# Nanobody variants against a Rhizobium DUF6894 protein

The target was a DUF6894 domain-containing protein from Rhizobium.

Target sequence: MLYYFNLCSDDWIDIDQQGVDLPTLEDARREADRAAREMVAELVLENRRIDGLRFEIADQDGNRLETVRFRDVIRFE

Starting nanobody, numbered sequentially along the chain: QLQLVESGGGLVQAGGSMRLSCAASRRIIPLSMGWHRQAPGKQRELVAKIWGTITTYADSVKGRFTISRDNTKNTVYLQMNSLKVEDTAVYYCAAKTSFPFEGYWGQGTQVTVSS

The two are predicted to dock like this:
């Protein structure tokens, strides 16, 4: 199934117009989480804020299936 | 000021391969990097895009083109295989940054596929 990985913040959205063919929503969530962890690491190195950044995973009809927030991919405990 | 510099373009026969590179003028942490192309008389179109580990492709290039980034995250590549005459275009590197949220374009590199 095609999953669309929209990158969002409070002020803007970067829409995925192509999508990625993945077997399940869990696979899509895992891909978004992995991408977000890499991006968070780079943002931290540049002393950038991560608040509000998230992936909105959508289907081909634009229905939001899941949200992966960048702040939620970090362990603090 | 951030500058994107493309390289690797040129003339190639149909069925051949070519690899494009795009280097940022300084280390950057872009939210995304990608490749667009513009054939004569046509609108610029997205070819491939990469966010972190996620990659996407235009339907016309799926299975033939591969986008990747190097370990430093400031260089992106486009491996183009099984090239067709219709792939002839100027190829532009693009990057979007997080602070400020801005898009940057390279100057473009010509790819010509001869039959």

All structures and outcomes here were computed rather than measured, and real binding may differ.

## CDR contacts with target Gln18, Trp12 and Asp14

The first variant combined T56Y and F101I. In the binder, Thr56 of CDR2 lay against target Gln18 and Gly19, and Phe101 of CDR3 against target Trp12. Predicted binding was weaker than for the starting design. The variant could not be placed reliably on the target, and the effects of enlarging one side chain and removing a ring from the other could not be separated.

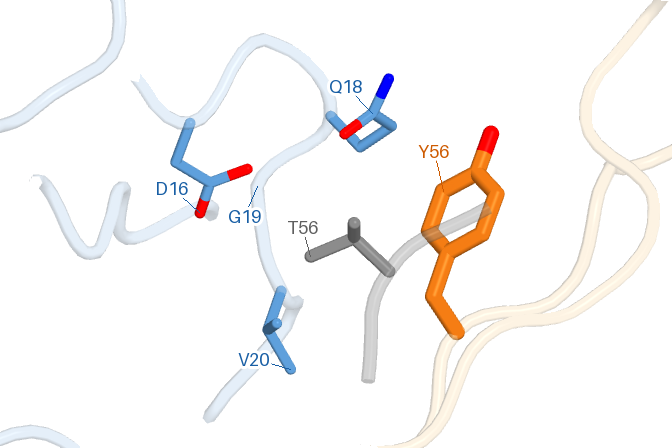
T56Y is shown with the old side chain in gray, the new one in orange, and target Asp16, Gln18, Gly19 and Val20 in blue. Only one of the repeated predictions is pictured each time, with dashes for its possible hydrogen bonds; the text counts only contacts that most of the models share.

L31F, I54Y and F99E came next, also on the starting design. Binder Leu31 touched target Leu7 and Trp12, Ile54 sat among target Phe5, Ala35 and Phe55, and Phe99 leaned on target Arg48. This variant came out far behind in the prediction, with no dependable pose. Larger rings may have crowded the hydrophobic contacts, though no substitution was tested alone.

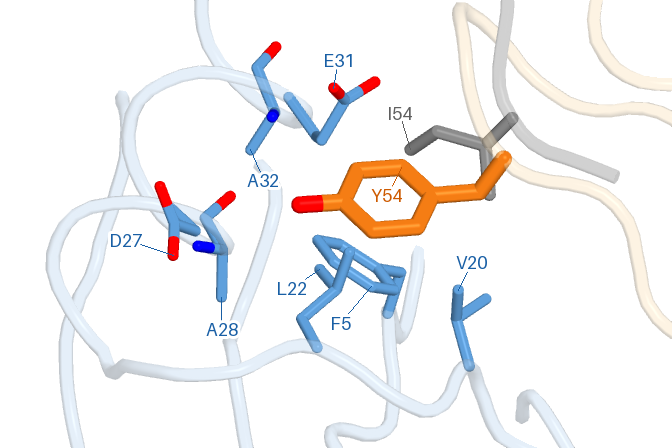
I54Y is overlaid on the earlier design's pose, near target Phe5, Val20, Glu31 and Ala32.

Two CDR3 substitutions, K96I and F99M, replaced the lysine that formed a salt bridge with target Asp14 and the ring beside target Arg48. Predicted binding was stronger, making this the best design so far. Ile96 only grazed target Asp14, and Met99 rested on target Arg49. Binder Trp51 gained a contact with target Leu7 and a hydrogen bond to Asp14, which may have compensated for the lost salt bridge.

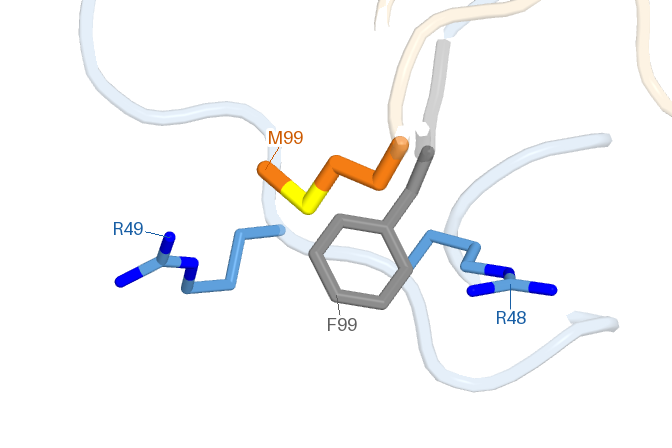
F99M is shown beside target Arg48 and Arg49.

With both carried forward, R27Y and L31R were tried in CDR1. Arg27 had paired with target Glu46, and Leu31 had touched target Leu7 and Trp12. The prediction put the variant far behind the best design so far and left its position uncertain. Placing a charge against hydrophobic residues was a plausible cost, but the tyrosine may also have contributed.

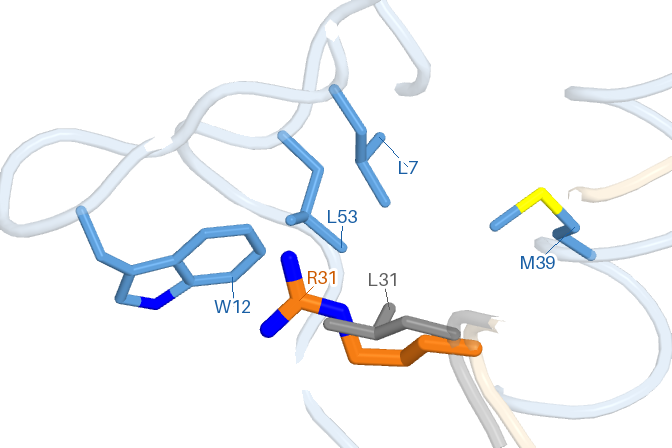
L31R is overlaid on the earlier design's pose, among target Leu7, Trp12, Met39 and Leu53.

## The target's helix and neighboring strands

S98M lengthened a CDR3 serine that only brushed target Leu43. Predicted binding was much weaker. No reliable pose emerged, so the contacts did not explain why methionine fared poorly with this set of neighbors.

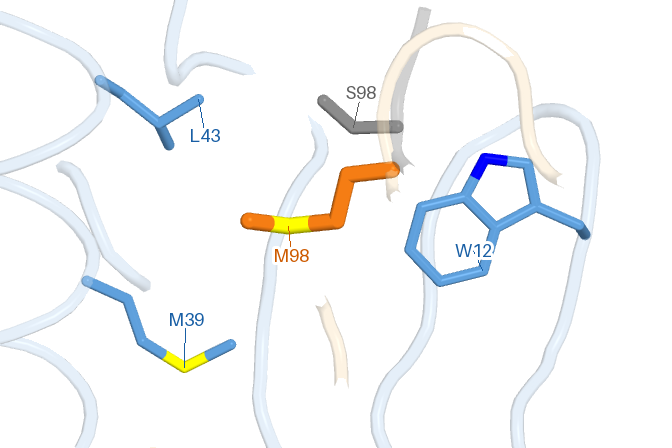
S98M is shown with target Trp12, Met39 and Leu43.

In CDR2, W51P replaced a tryptophan that touched target Leu7, Asp16 and Phe55 and hydrogen-bonded to Asp14. The variant fell far behind in the prediction, and its placement was unresolved. Proline restricts the backbone and lacks an amide hydrogen, so it may have distorted the loop while covering less of the hydrophobic surface.

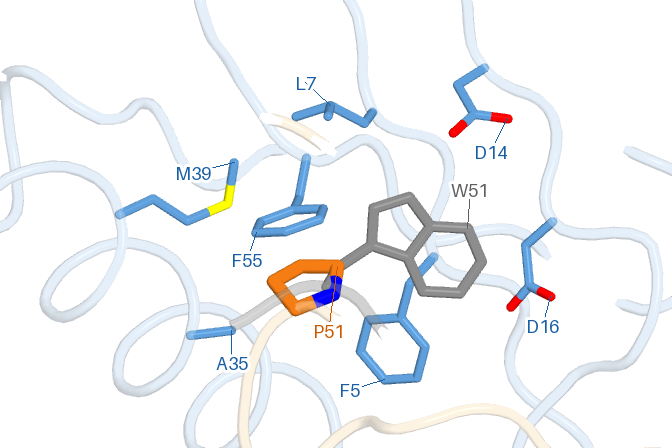
W51P is shown amid target Phe5, Leu7, Asp14, Asp16 and Phe55.

R27K exchanged one positive residue for another at the binder's salt bridge with target Glu46. Predicted binding was about the same, and Arg27 was retained. Lysine formed the same bridge, suggesting that either charged group could serve.

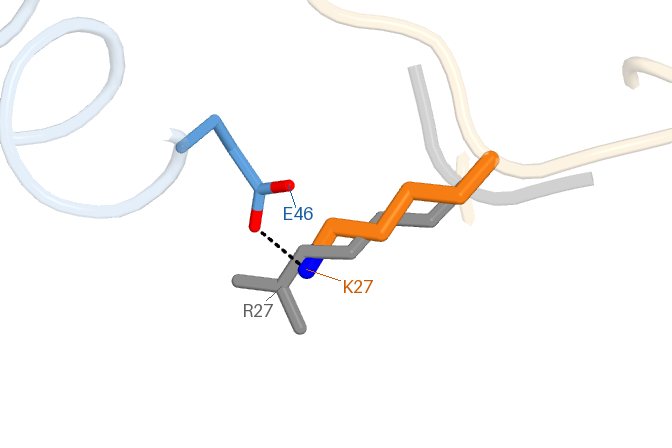
R27K is shown opposite target Glu46.

The next variant joined P30L, S98M and M99F. Binder Pro30 had no steady contact, Ser98 skimmed target Leu43, and Met99 lay on target Arg49. The combination came out ahead in the prediction and became the best design so far.

Leu30 reached Met39, Glu42 and Leu43 on the target's helix, Met98 met target Trp12, and the restored Phe99 touched target Leu43 and Arg48. Elsewhere, binder Arg27 and Ile29 left target Glu46, gaining contacts with Glu42 and Glu38 respectively. Binder Leu31 lost target Leu7, while Trp51 gained target Phe5. Broader hydrophobic coverage of the helix probably helped. Since S98M alone had fallen far behind, its effect appeared to depend on the accompanying substitutions.

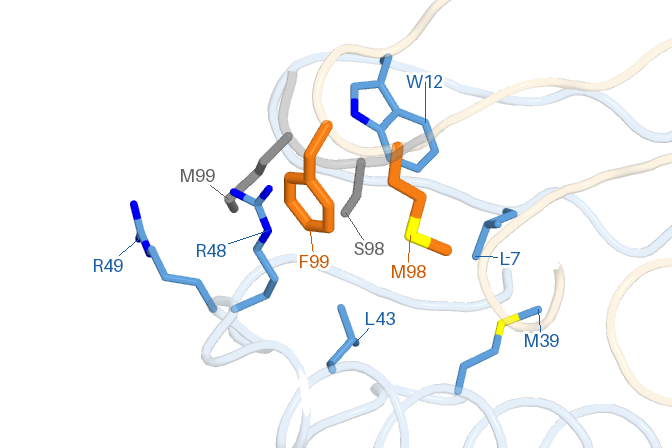
M99F and S98M are shown with target Trp12, Met39, Leu43, Arg48 and Arg49.

## CDR2 and the target's Asp14 to Gly19 stretch

On this new background, Y57N and I96D altered two binder residues with only glancing contacts, Tyr57 at target Gln18 and Ile96 at target Asp14. Predicted binding was far weaker, and no trustworthy pose was found. The new aspartate may have repelled target Asp14, or the tyrosine may have been supporting CDR2.

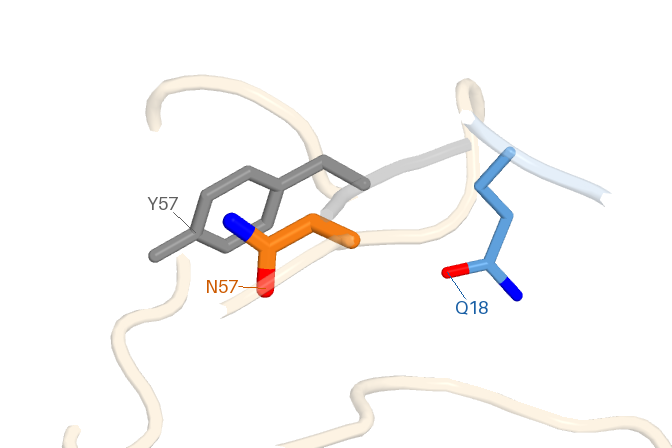
Y57N is shown next to target Gln18.

G52S was paired with F101N. Binder Gly52 lay just within reach of target Glu38 and Met39, while Phe101 covered target Trp12 and Asp14. In the prediction, the pair finished far behind, without a settled placement. A side chain at position 52 might have crowded the helix, and the small, polar asparagine was unlikely to replace the ring's packing.

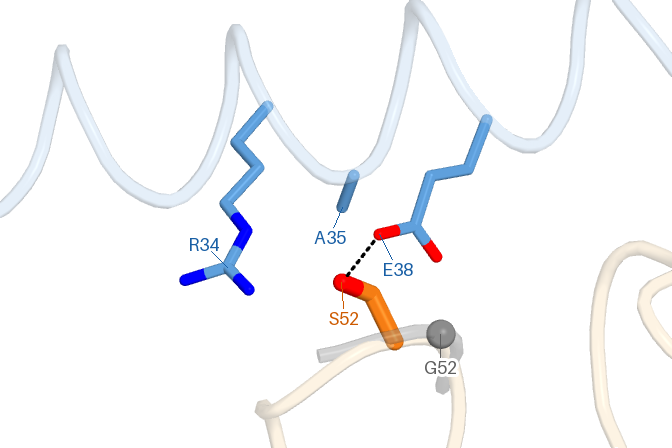
G52S is shown beside target Arg34, Ala35 and Glu38.

G52H, T56I and Y57G all fell within CDR2. Gly52 bordered the target's helix, Thr56 hydrogen-bonded to target Gln18 and touched Gly19, and Tyr57 grazed the same glutamine. Much weaker predicted binding followed. The pose was too uncertain to interpret, but removing one glycine and introducing another could have reshaped the loop.

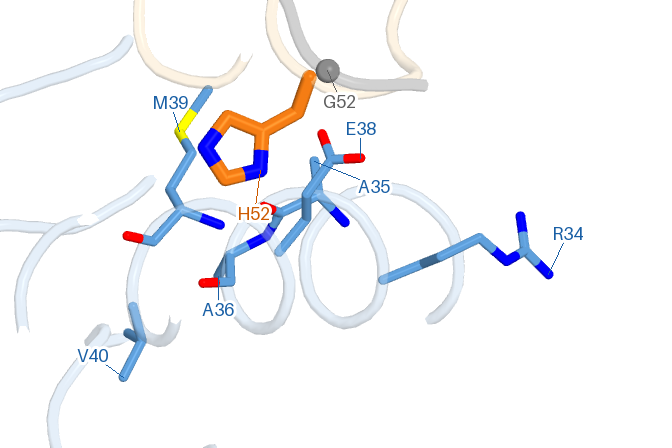
G52H is overlaid on the earlier design's pose, by target Arg34, Ala35, Glu38 and Met39.

T53L and T56I made two CDR2 threonines hydrophobic. Thr53 had rested on target Arg34, and Thr56 on target Gln18 and Gly19. This variant also came out far behind in the prediction. Leu53 still touched target Arg34, and Ile56 contacted target Asp16 and Gln18, but that glutamine lost its hydrogen bonds to the binder's Thr56 and Leu46 backbone. Those polar losses were a likely cause, although T53L could not be excluded.

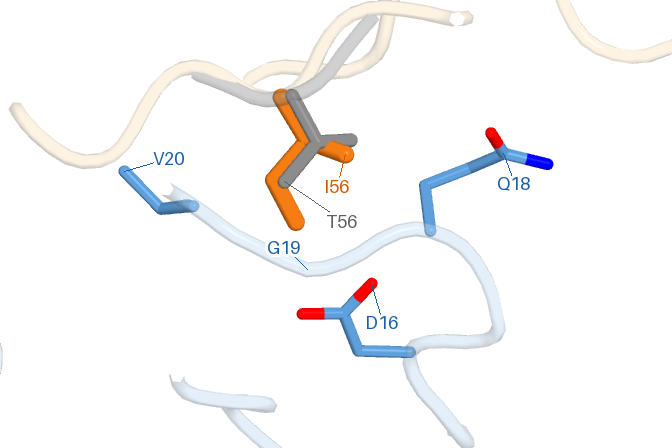
T56I is shown with target Asp16, Gln18, Gly19 and Val20.

S32D and W51Y changed a CDR1 serine hydrogen-bonded to target Asp14 and the tryptophan that now touched target Phe5, Asp16 and Met39. Predicted binding was much weaker, with no clear docking position. Like charges at binder Asp32 and target Asp14 probably repelled each other, and the tyrosine hydroxyl may have been ill suited to largely nonpolar surroundings.

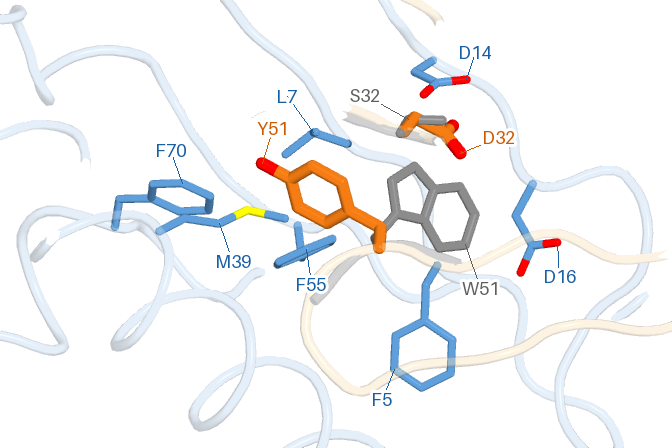
W51Y and S32D are overlaid on the earlier design's pose, near target Phe5, Leu7, Asp14, Asp16 and Met39.

Another variant carried S32F, T56I and Y57R. Binder Ser32 and Thr56 had hydrogen-bonded to target Asp14 and Gln18 respectively, and Tyr57 had lightly touched the latter. The prediction placed it far behind. Phe32 reached target Leu7, Trp12 and Met39, Ile56 met target Asp16, Gln18 and Val20, and Arg57 stayed peripheral. Binder Met98 added target Met39 and Leu53. However, both hydrogen bonds disappeared, as did the backbone bond between binder Leu46 and target Gln18. The extra packing apparently could not make up for them.

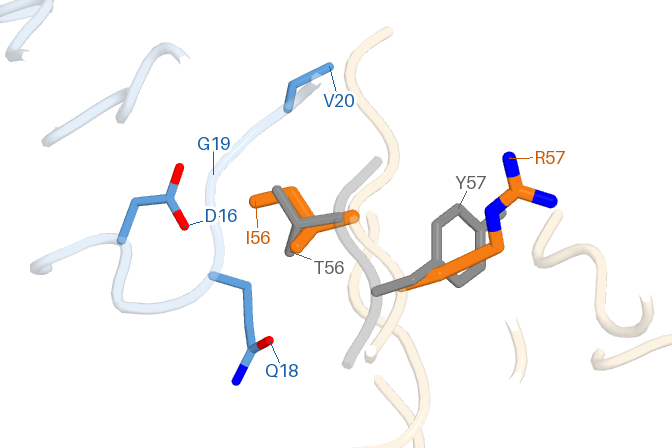
T56I and Y57R are shown by target Asp16, Gln18, Gly19 and Val20.

## The helix glutamates and the surface around target Leu7

I29N, S32D and W51Y were tried together. Binder Ile29 lay along target Glu38 and Glu42, Ser32 bonded to target Asp14, and Trp51 contacted target Phe5, Asp16 and Met39. Predicted binding was far weaker than for the best design so far, and the pose was unreliable. S32D and W51Y had already produced a large drop as a pair, so little could be inferred about I29N.

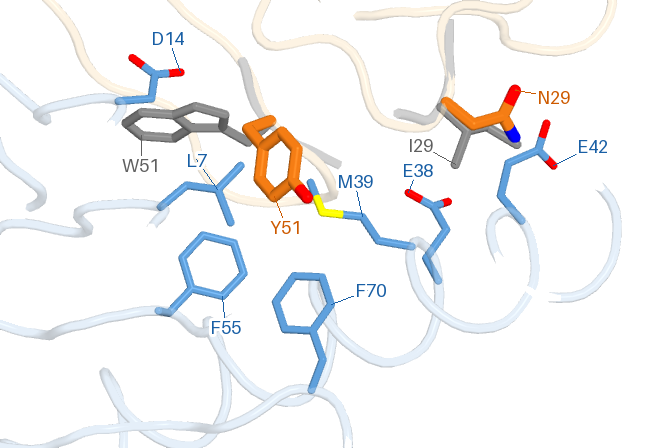
W51Y and I29N are overlaid on the earlier design's pose, with target Leu7, Asp14, Glu38, Met39 and Glu42.

I29V, A58R and F99E spanned all three CDRs. Ile29 touched target Glu38 and Glu42, Ala58 brushed target Gln18, and Phe99 lay against target Leu43 and Arg48. The variant came out about level in the prediction and was not carried forward.

Val29 kept both glutamate contacts, and Glu99 formed a salt bridge with target Arg48. Target Gln18 gained backbone hydrogen bonds with binder Arg58 and Thr56, but lost the one with Leu46 and its packing against Thr56. Binder Met98 added a backbone hydrogen bond to target Trp12, and Phe101 reached target Ile13. Gains and losses may have roughly cancelled.

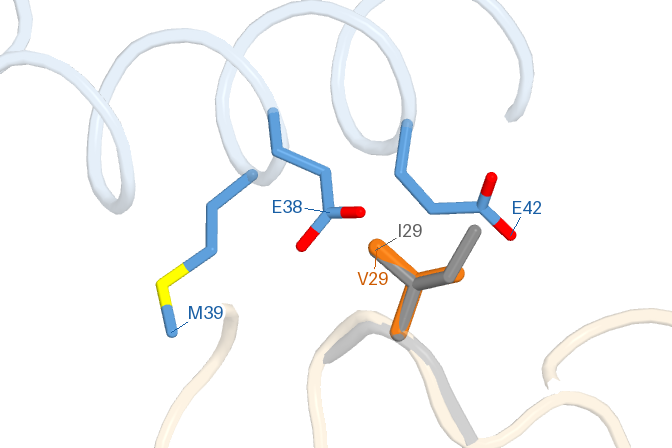
I29V is shown against target Glu38, Met39 and Glu42.

W51I put a smaller, branched side chain in place of the CDR2 tryptophan touching target Phe5, Asp16 and Met39. Predicted binding was stronger, and the substitution was kept. Ile51 settled against target Leu7, binder Lys49 gained a hydrogen bond to the backbone of target Ile15, and Thr53 lost its packing with target Arg34. Isoleucine may have allowed a closer fit to the target's strand, remaining nonpolar without proline's backbone restriction.

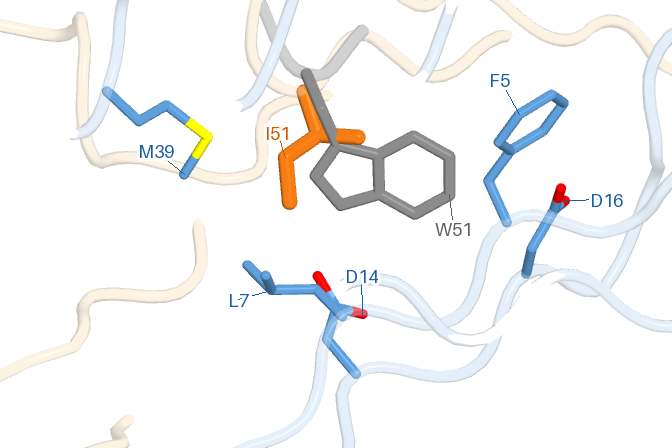
W51I is shown among target Phe5, Leu7, Asp14, Asp16 and Met39.

## The whole interface

The best design overall carried P30L, W51I, K96I and S98M. Its predicted binding was far stronger than the starting design's, and its interface was modelled with confidence.

Final sequence: QLQLVESGGGLVQAGGSMRLSCAASRRIILLSMGWHRQAPGKQRELVAKIIGTITTYADSVKGRFTISRDNTKNTVYLQMNSLKVEDTAVYYCAAITMFPFEGYWGQGTQVTVSS

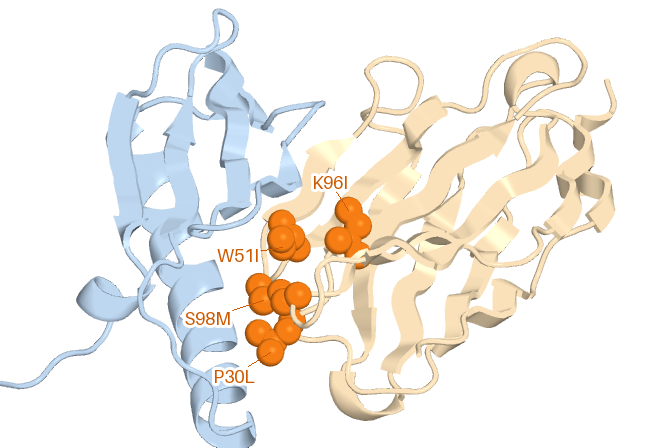
The final complex is shown with the target in pale blue, the binder in pale orange, and side chains that differ from the start as orange spheres.

The predictions favored nonpolar side chains across the target's strands and helix. In CDR2, Ile51 met target Leu7, and Ile54 met target Phe5, Ala35 and Phe55. Binder Leu30 and Phe99 covered the region around target Leu43, while Met98 and Phe101 lay against target Trp12.

Around this packing, they favored matched polar partners: binder Ser32 and Lys49 for target Asp14, and binder Thr56 and the Leu46 backbone for target Gln18. Binder Arg27 and Arg69 supplied positive charges for target Glu42 and Glu38. A further salt bridge to Asp14 from binder position 96 appeared dispensable.

The predictions disfavored proline at binder position 51. On evidence from combined substitutions only, they also argued against arginine at 31, aspartate at 32 or 96, tyrosine at 54, and replacing Gly52, Thr56, Tyr57 or Phe101. Overall, they favored added hydrophobic contact where it left the target's Asp14 and Gln18 with polar partners.